Designing a nanobody against a Flammeovirga 3-hydroxyacyl-ACP dehydratase

The target is a 3-hydroxyacyl-ACP dehydratase from Flammeovirga, an enzyme of fatty acid synthesis. Its sequence is: MLQQTDFFQVKELTKEENKFSAQISLNKEHEIFQGHFPGQPVTPGVCMLDIIKELCEQEYQKEVAVSAIKTIKFLSILDPQLQSEVVADVTVLKQENDTMEVKAELKDQEKAYFKFRGTFTDFE

The starting nanobody is: QVQLQESGGGLVQAGGSLRLSCAASGSTFGIVFMGWYRQAPGKEREFVAGIFLGGVTHYADSVKGRFTISRDNAKNTVYLQMNSLKPEDTAVYYCAVADQSRTVEITEEYRGYHYWGQGTQVTVSS

Computed backbone of the complex, before any changes:
């Protein structure tokens, strides 16, 4: 789990019925960044997706896995040395007993880094 | 820059099987999608199967249940196991990848900017 290894921390979170917004801080000294493009760290796409997944697990009190991707976009390089404070905006578009379709964005005040639309399925 | 090398195509009788491989080399850090497309003579290139980061797989309806995509992340290689082949599967099969180190968009129609291989011919005789 990325939060358990101090990859990111949630600083503030606001939640409504079908959406939430989380202010998060990336740990720029995390070991993942040391092996990912030496000299110019890049937040791995799997980590950006896992941030969204872990936030959904926390806020909806279930364990999930990504089961479908309808859209995934990598719009800007997220270098934690240059910008470690970002916002995750998540909207639940459809929720059934064992699935949850979400739309999510990872951004700061000036640009978007990552956009996702897909389905999480209950794990265990 | 990413280079792709497909292999495993050939001639096979209907009902038979083939396994395609595609190895990615060069600047392969950050590959977030690897997939297969095909183009039959006189038709548009169409999506066959793809595997995203995290191991999520998607298949075109025409191949679902017959084809299986898999990925070896350590080798940056994607495989397409094609079973129960039909004459309609005859096409040039192209490997494609998308890399997060550049601006990349992959939509639900599986169209977008990808690095492409040269293609490998699959011919299914009746």
């Amino acid at each position: 789990m990325l939060q358990q290894t101090d990859f990111f921390q949630v600083k503030e979170l606001t939640k409504e019925e079908n959406k939430f917004s989380a202010q998060i801080s990336l740990n720029k000294e995390h070991e993942i960044f040391q092996g990912h493009f030496p000299g110019q760290p890049v937040t791995p796409g799997v980590c950006m997706l896992d941030i969204i997944k872990e936030l959904c697990e926390q806020e909806y009190q279930k364990e999930v896995a990504v089961s479908a991707i309808k859209t995934i976009k990598f719009l800007s390089i997220l270098d934690p040395q240059l910008q470690s404070e970002v916002v995750a905006d998540v909207t639940v578009l459809k929720q059934e007993n064992d699935t949850m379709e979400v739309k999510a964005e990872l951004k700061d005040q000036e640009k978007a880094y990552f956009k996702f639309r897909g389905t999480f399925t209950d794990f265990e | 820059q990413v280079q792709l090398q497909e292999s495993g195509g050939g001639l096979v009788q209907a009902g038979g099987s083939l396994r395609l491989s595609c190895a990615a080399s060069g600047s392969t850090f950050g590959i977030v999608f690897m997939g297969w497309y095909r183009q039959a003579p006189g038709k548009e290139r169409e999506f066959v199967a793809g595997i995203f980061l995290g191991g999520v797989t998607h298949y075109a309806d025409s191949v679902k249940g017959r084809f299986t995509i898999s990925r070896d992340n350590a080798k940056n290689t994607v495989y397409l196991q094609m079973n129960s082949l039909k004459p309609e599967d005859t096409a040039v099969y192209y490997c494609a990848v998308a890399d997060q180190s550049r601006t990349v968009e992959i939509t639900e129609e599986y169209r977008g900017y990808h690095y492409w291989g040269q293609g490998t011919q699959v011919t299914v005789s009746s």

The site on the target comprises strand residues V66 to F74, a helical stretch from G45 to D50, and nearby loops that include H36, V42 to P44, and I77. Numbering runs sequentially along each chain and follows no antibody scheme. All structures and effects on binding described here are computed, and none is measured.

The first variant changes T to G at position 103 in the binder's CDR3, where threonine hydrogen bonds to the backbone of target L75. Per the model, this probably leaves recognition intact, and the starting design is kept. Glycine only grazes target F74, so the hydrogen bond seems dispensable.

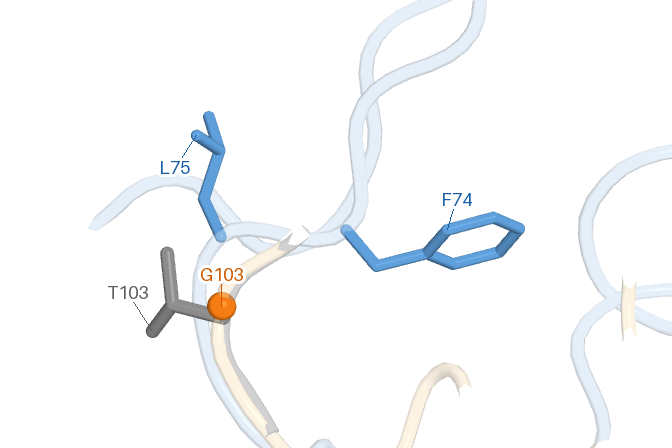
T to G at position 103, with the old side chain in gray, the new residue in orange, and target F74 and L75 in blue. Throughout, dashed lines are the polar contacts of just the one model drawn; the text follows the consensus of the predictions, so the two can differ.

E to L at position 105 replaces a CDR3 glutamate lying against target K73. The prediction is no real difference in affinity, and it is not adopted. Leucine rests on the same lysine, suggesting that this contact does not require a negative charge.

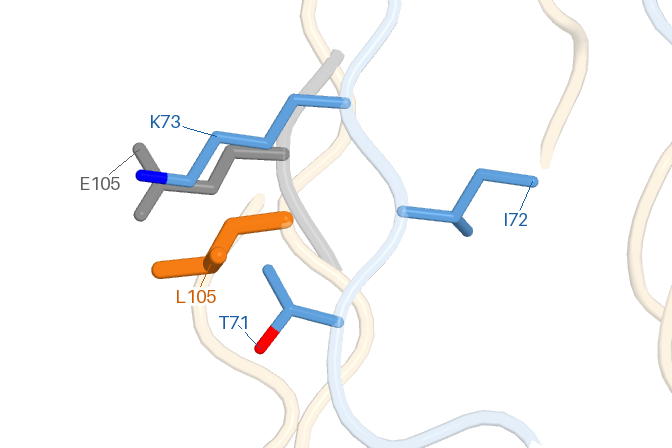
E to L at position 105, beside target T71, I72 and K73.

G to P at position 30 alters a CDR1 residue with no lasting target contact. The computed binding call is no change, so glycine stays. Proline reaches target F37, V42 and P44, but the added contact brings no evident benefit.

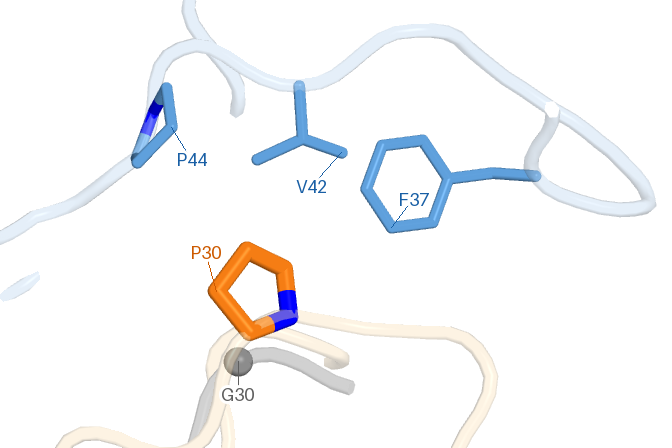
G to P at position 30, with target F37, V42 and P44.

I to Y at position 106 changes a CDR3 residue that packs against target I72 and pairs with its backbone. The model suggests recognition is about the same, and isoleucine is retained. Tyrosine keeps both interactions, plausibly because backbone pairing can accommodate different side chains.

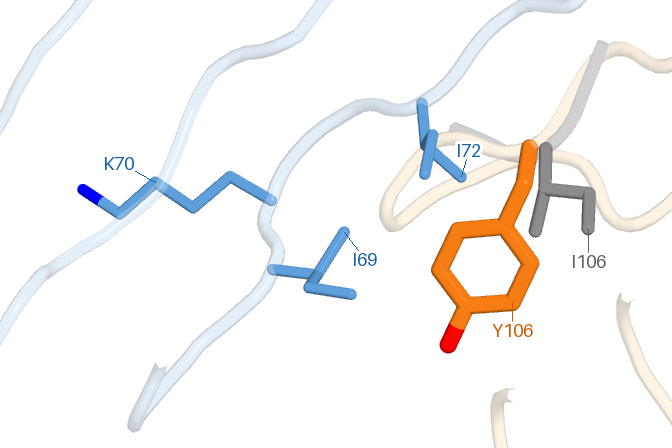
I to Y at position 106, near target I69, K70 and I72.

G to R at position 55 adds a long, positive side chain where CDR2 has no stable hold on the target. The prediction is a probable gain in affinity, making this the best design so far. Arginine forms a salt bridge with target D50 and leans on V66. Pairing with that acidic helix residue is the likely benefit.

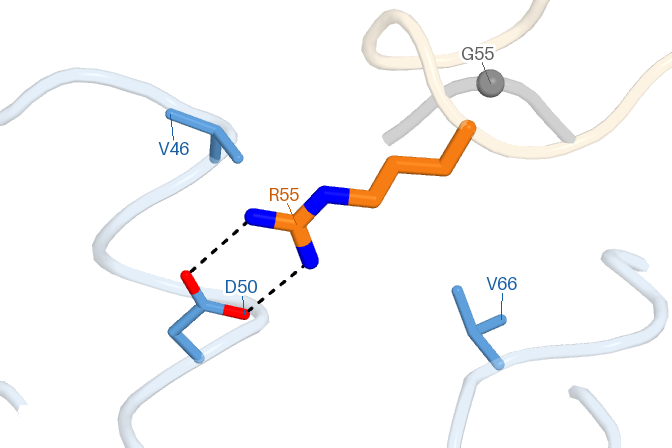
G to R at position 55, with target V46, D50 and V66.

V to T at position 56 replaces the neighboring valine, which now sits against target V66, S67 and I69. The computed call is a loss in binding, and valine stays. Threonine only brushes the strand, and binder R55 loses its contact with target V66. The two side chains are similar in size, so a hydroxyl probably suits this largely nonpolar patch less well than a methyl.

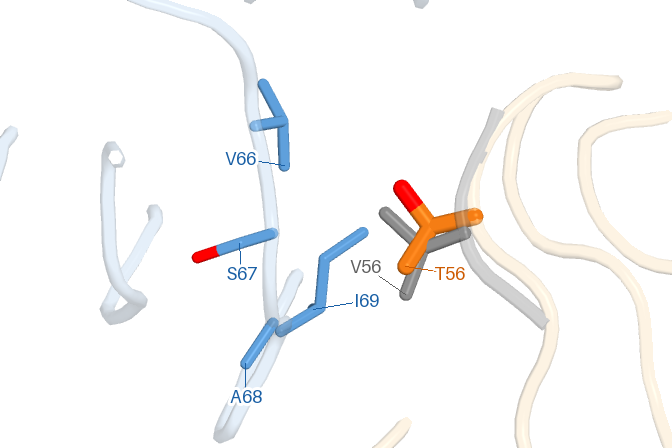
V to T at position 56, along target V66 to I69.

The next variant combines S to L at position 101 with T to G at position 103. The serine hardly reaches target I77, while the threonine contacts L75 and bonds to its backbone. Per the model, the pair probably enhances recognition, and both are carried forward. Leucine settles against target F37, V42 and I77, while glycine gives up L75. Covering this hydrophobic patch is the likelier cause, since the glycine replacement alone was neutral earlier, though leucine is not tested separately.

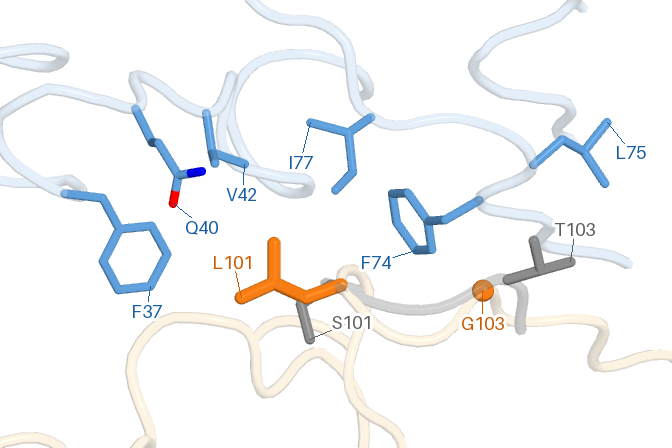
S to L at position 101 and T to G at position 103, with target F37, V42, F74, L75 and I77.

R to D at position 55 comes with T to A at position 107. The arginine touches target V46 and pairs with D50, and the threonine skims K70, T71 and K73. Predicted affinity falls sharply, and neither is kept. Aspartate makes no lasting contact, while alanine remains at the fringe of the site. Losing the salt bridge and placing like charges near each other is a plausible cause, although the two replacements are not separated.

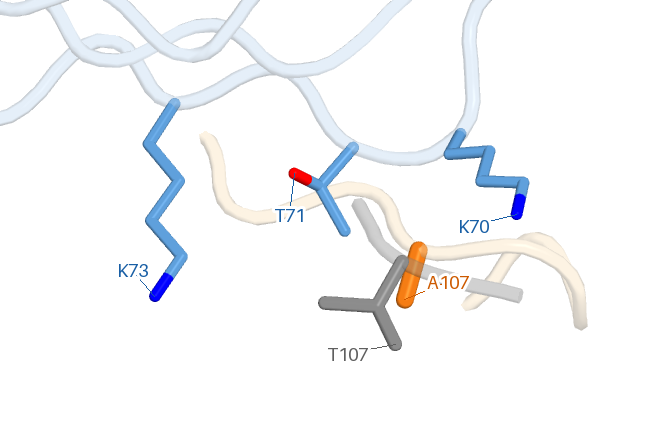
T to A at position 107, near target K70, T71 and K73.

Q to P at position 100 replaces a CDR3 glutamine that hydrogen bonds to the backbone of target T43 and G45 and lies against P44 and F74. The computed binding call is a large loss, so glutamine stays. Proline keeps only the F74 contact, probably because its short, nonpolar ring cannot supply those hydrogen bonds.

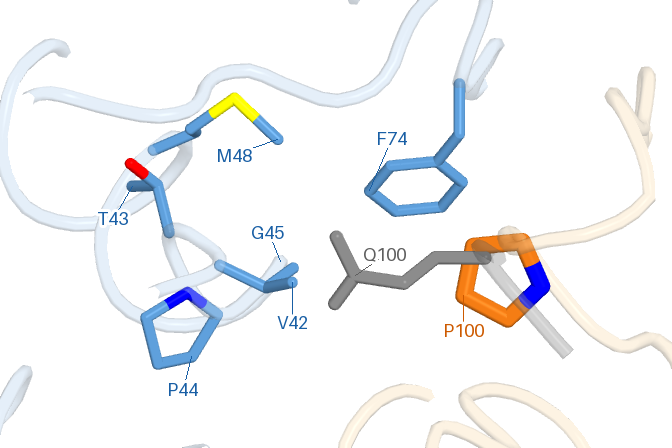
Q to P at position 100, with target V42 to G45, M48 and F74.

Another variant pairs F to S at position 29 with Q to Y at position 100. The CDR1 phenylalanine rests on target H36 and F37, and the glutamine bonds to T43 and G45. Per the model, recognition is probably much impaired, and the pair is dropped. Serine retains only F37. Tyrosine packs broadly and bonds to target H36 and the T43 backbone, but not to G45. That missing bond, the added bulk or the lost ring at position 29 could each contribute.

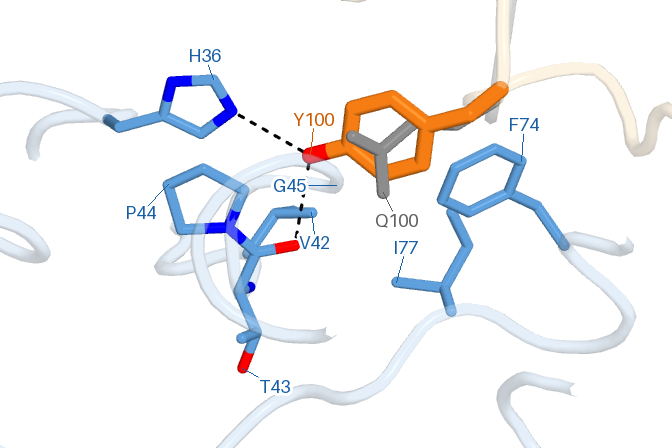
Q to Y at position 100, among target H36, V42 to G45, F74 and I77.

G to E at position 112 changes a CDR3 residue that does not engage the target. A gain in affinity is predicted, and this becomes the best design so far. Glutamate makes no steady contact either, so the contacts do not explain the gain.

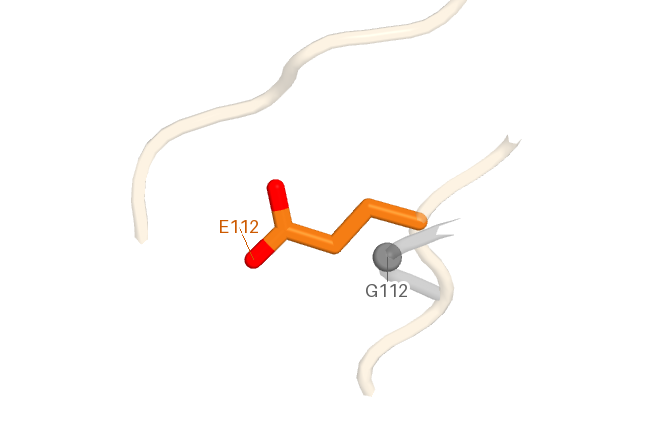
G to E at position 112, with no target residue close enough to show.

Q to P at position 100 is tried on this updated design, where glutamine still bonds to target T43 and G45. The computed call is again a large loss in binding, and proline is rejected. Only its contact with target F74 survives, pointing once more to the missing hydrogen bonds.

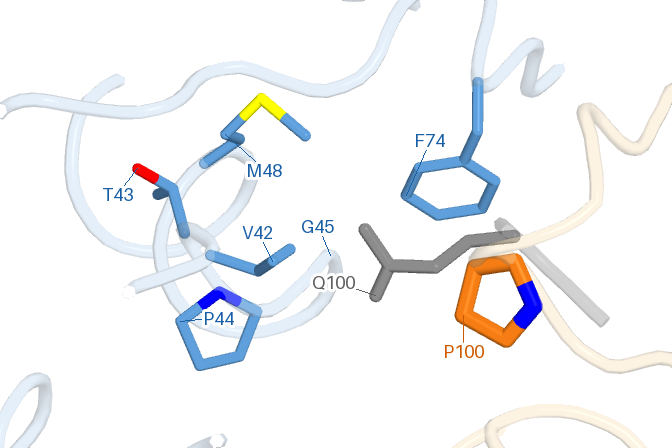
Q to P at position 100, beside target T43, P44, G45 and F74.

F to I at position 52 is then combined with Q to P at position 100. The CDR2 phenylalanine covers target I69 and I72, while the glutamine holds the T43 and G45 backbone. The model indicates much poorer recognition, and neither is adopted. Isoleucine touches only I69, and proline only F74. Proline alone causes a large drop, so it probably suffices to explain this one.

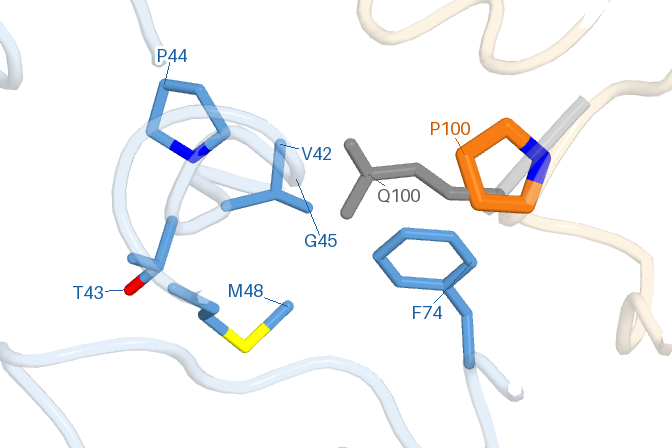
Q to P at position 100 in the paired variant, with target T43, P44, G45 and F74.

A to G at position 98 removes a methyl group from a CDR3 residue with no regular target contact. Predicted affinity falls, so alanine stays. Glycine also sits clear of the target, and the contacts offer no explanation. A more flexible loop base is one possibility.

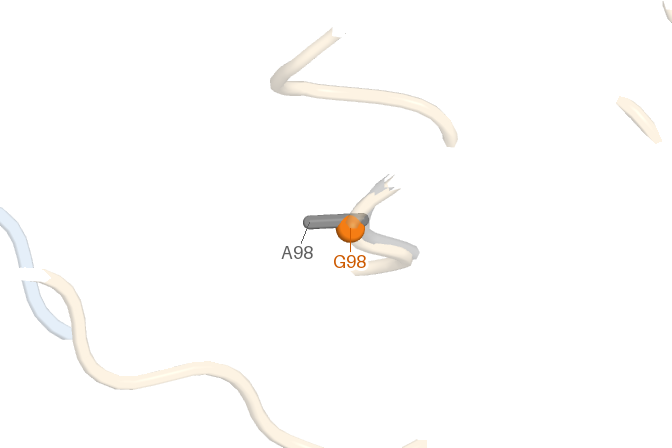
A to G at position 98, with no target residue near enough to draw.

F to I at position 52, now alone, replaces the ring lying on target I69 and I72. The computed binding call is no change, and phenylalanine is kept. Isoleucine reaches both residues here, suggesting that a nonaromatic hydrophobic side chain is enough.

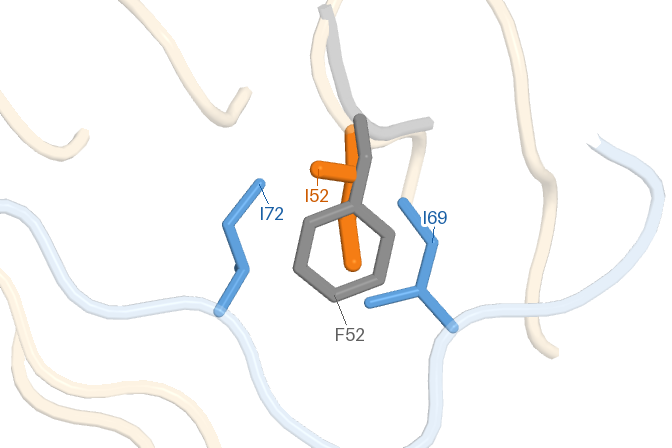
F to I at position 52, against target I69 and I72.

F to I at position 52 is also paired with T to A at position 57. The phenylalanine contacts target I69 and I72, while the threonine has no consistent target partner. Per the model, recognition probably stays as it was, and neither is taken up. Isoleucine again covers both residues and alanine stays off the target, which fits a tolerance for both replacements.

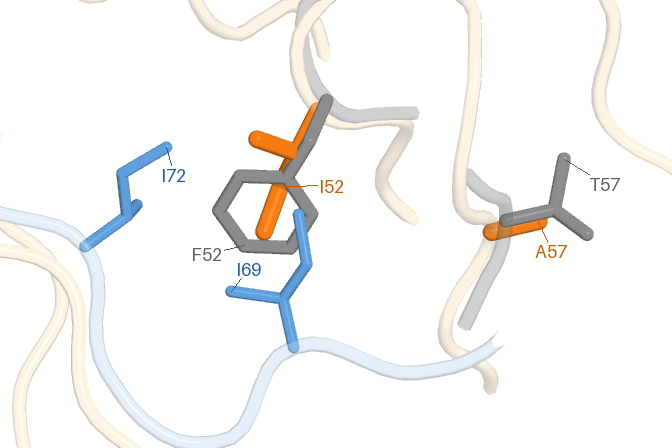
F to I at position 52 and T to A at position 57, with target I69 and I72.

The best design overall carries G to R at position 55, S to L at position 101, T to G at position 103 and G to E at position 112. It is predicted to bind far better than the start, with a confidently modelled interface. Its sequence is: QVQLQESGGGLVQAGGSLRLSCAASGSTFGIVFMGWYRQAPGKEREFVAGIFLGRVTHYADSVKGRFTISRDNAKNTVYLQMNSLKPEDTAVYYCAVADQLRGVEITEEYREYHYWGQGTQVTVSS

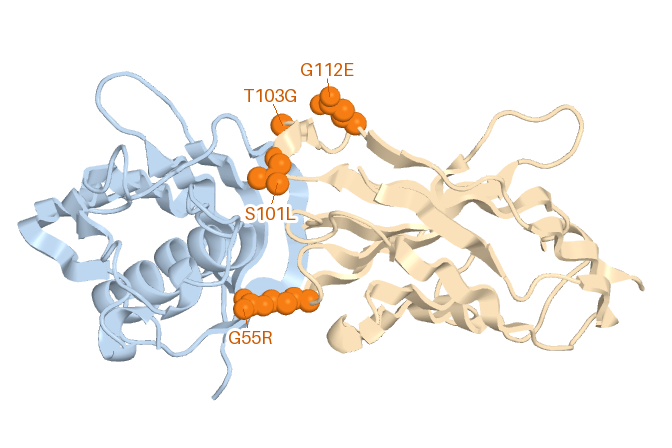
The final complex, with the target in pale blue, the binder in pale orange and the changed side chains as orange spheres.

The predictions favor a binder that combines hydrogen bonds to this target's backbone with hydrophobic cover. In CDR3, that means glutamine at position 100 for target T43 and G45, and probably leucine at 101 for V42 and I77. Binder V104, I106 and E108 pair backbone to backbone with target F74, I72 and K70, while positions 103, 105 and 106 tolerate the replacements tried. Alanine at 98 and glutamate at 112 are preferred to glycine, for reasons that remain unclear.

In CDR2, the predictions favor arginine at 55 opposite target D50, valine at 56 against V66, A68 and I69, and a hydrophobic side chain at 52. Binder L53 and H58 also sit in the interface, though neither is varied. The changes to avoid are proline at 100, a polar threonine at 56 and glycine at 98. Aspartate at 55, tyrosine at 100 and serine at 29 also look unfavorable, but that evidence comes only from paired replacements.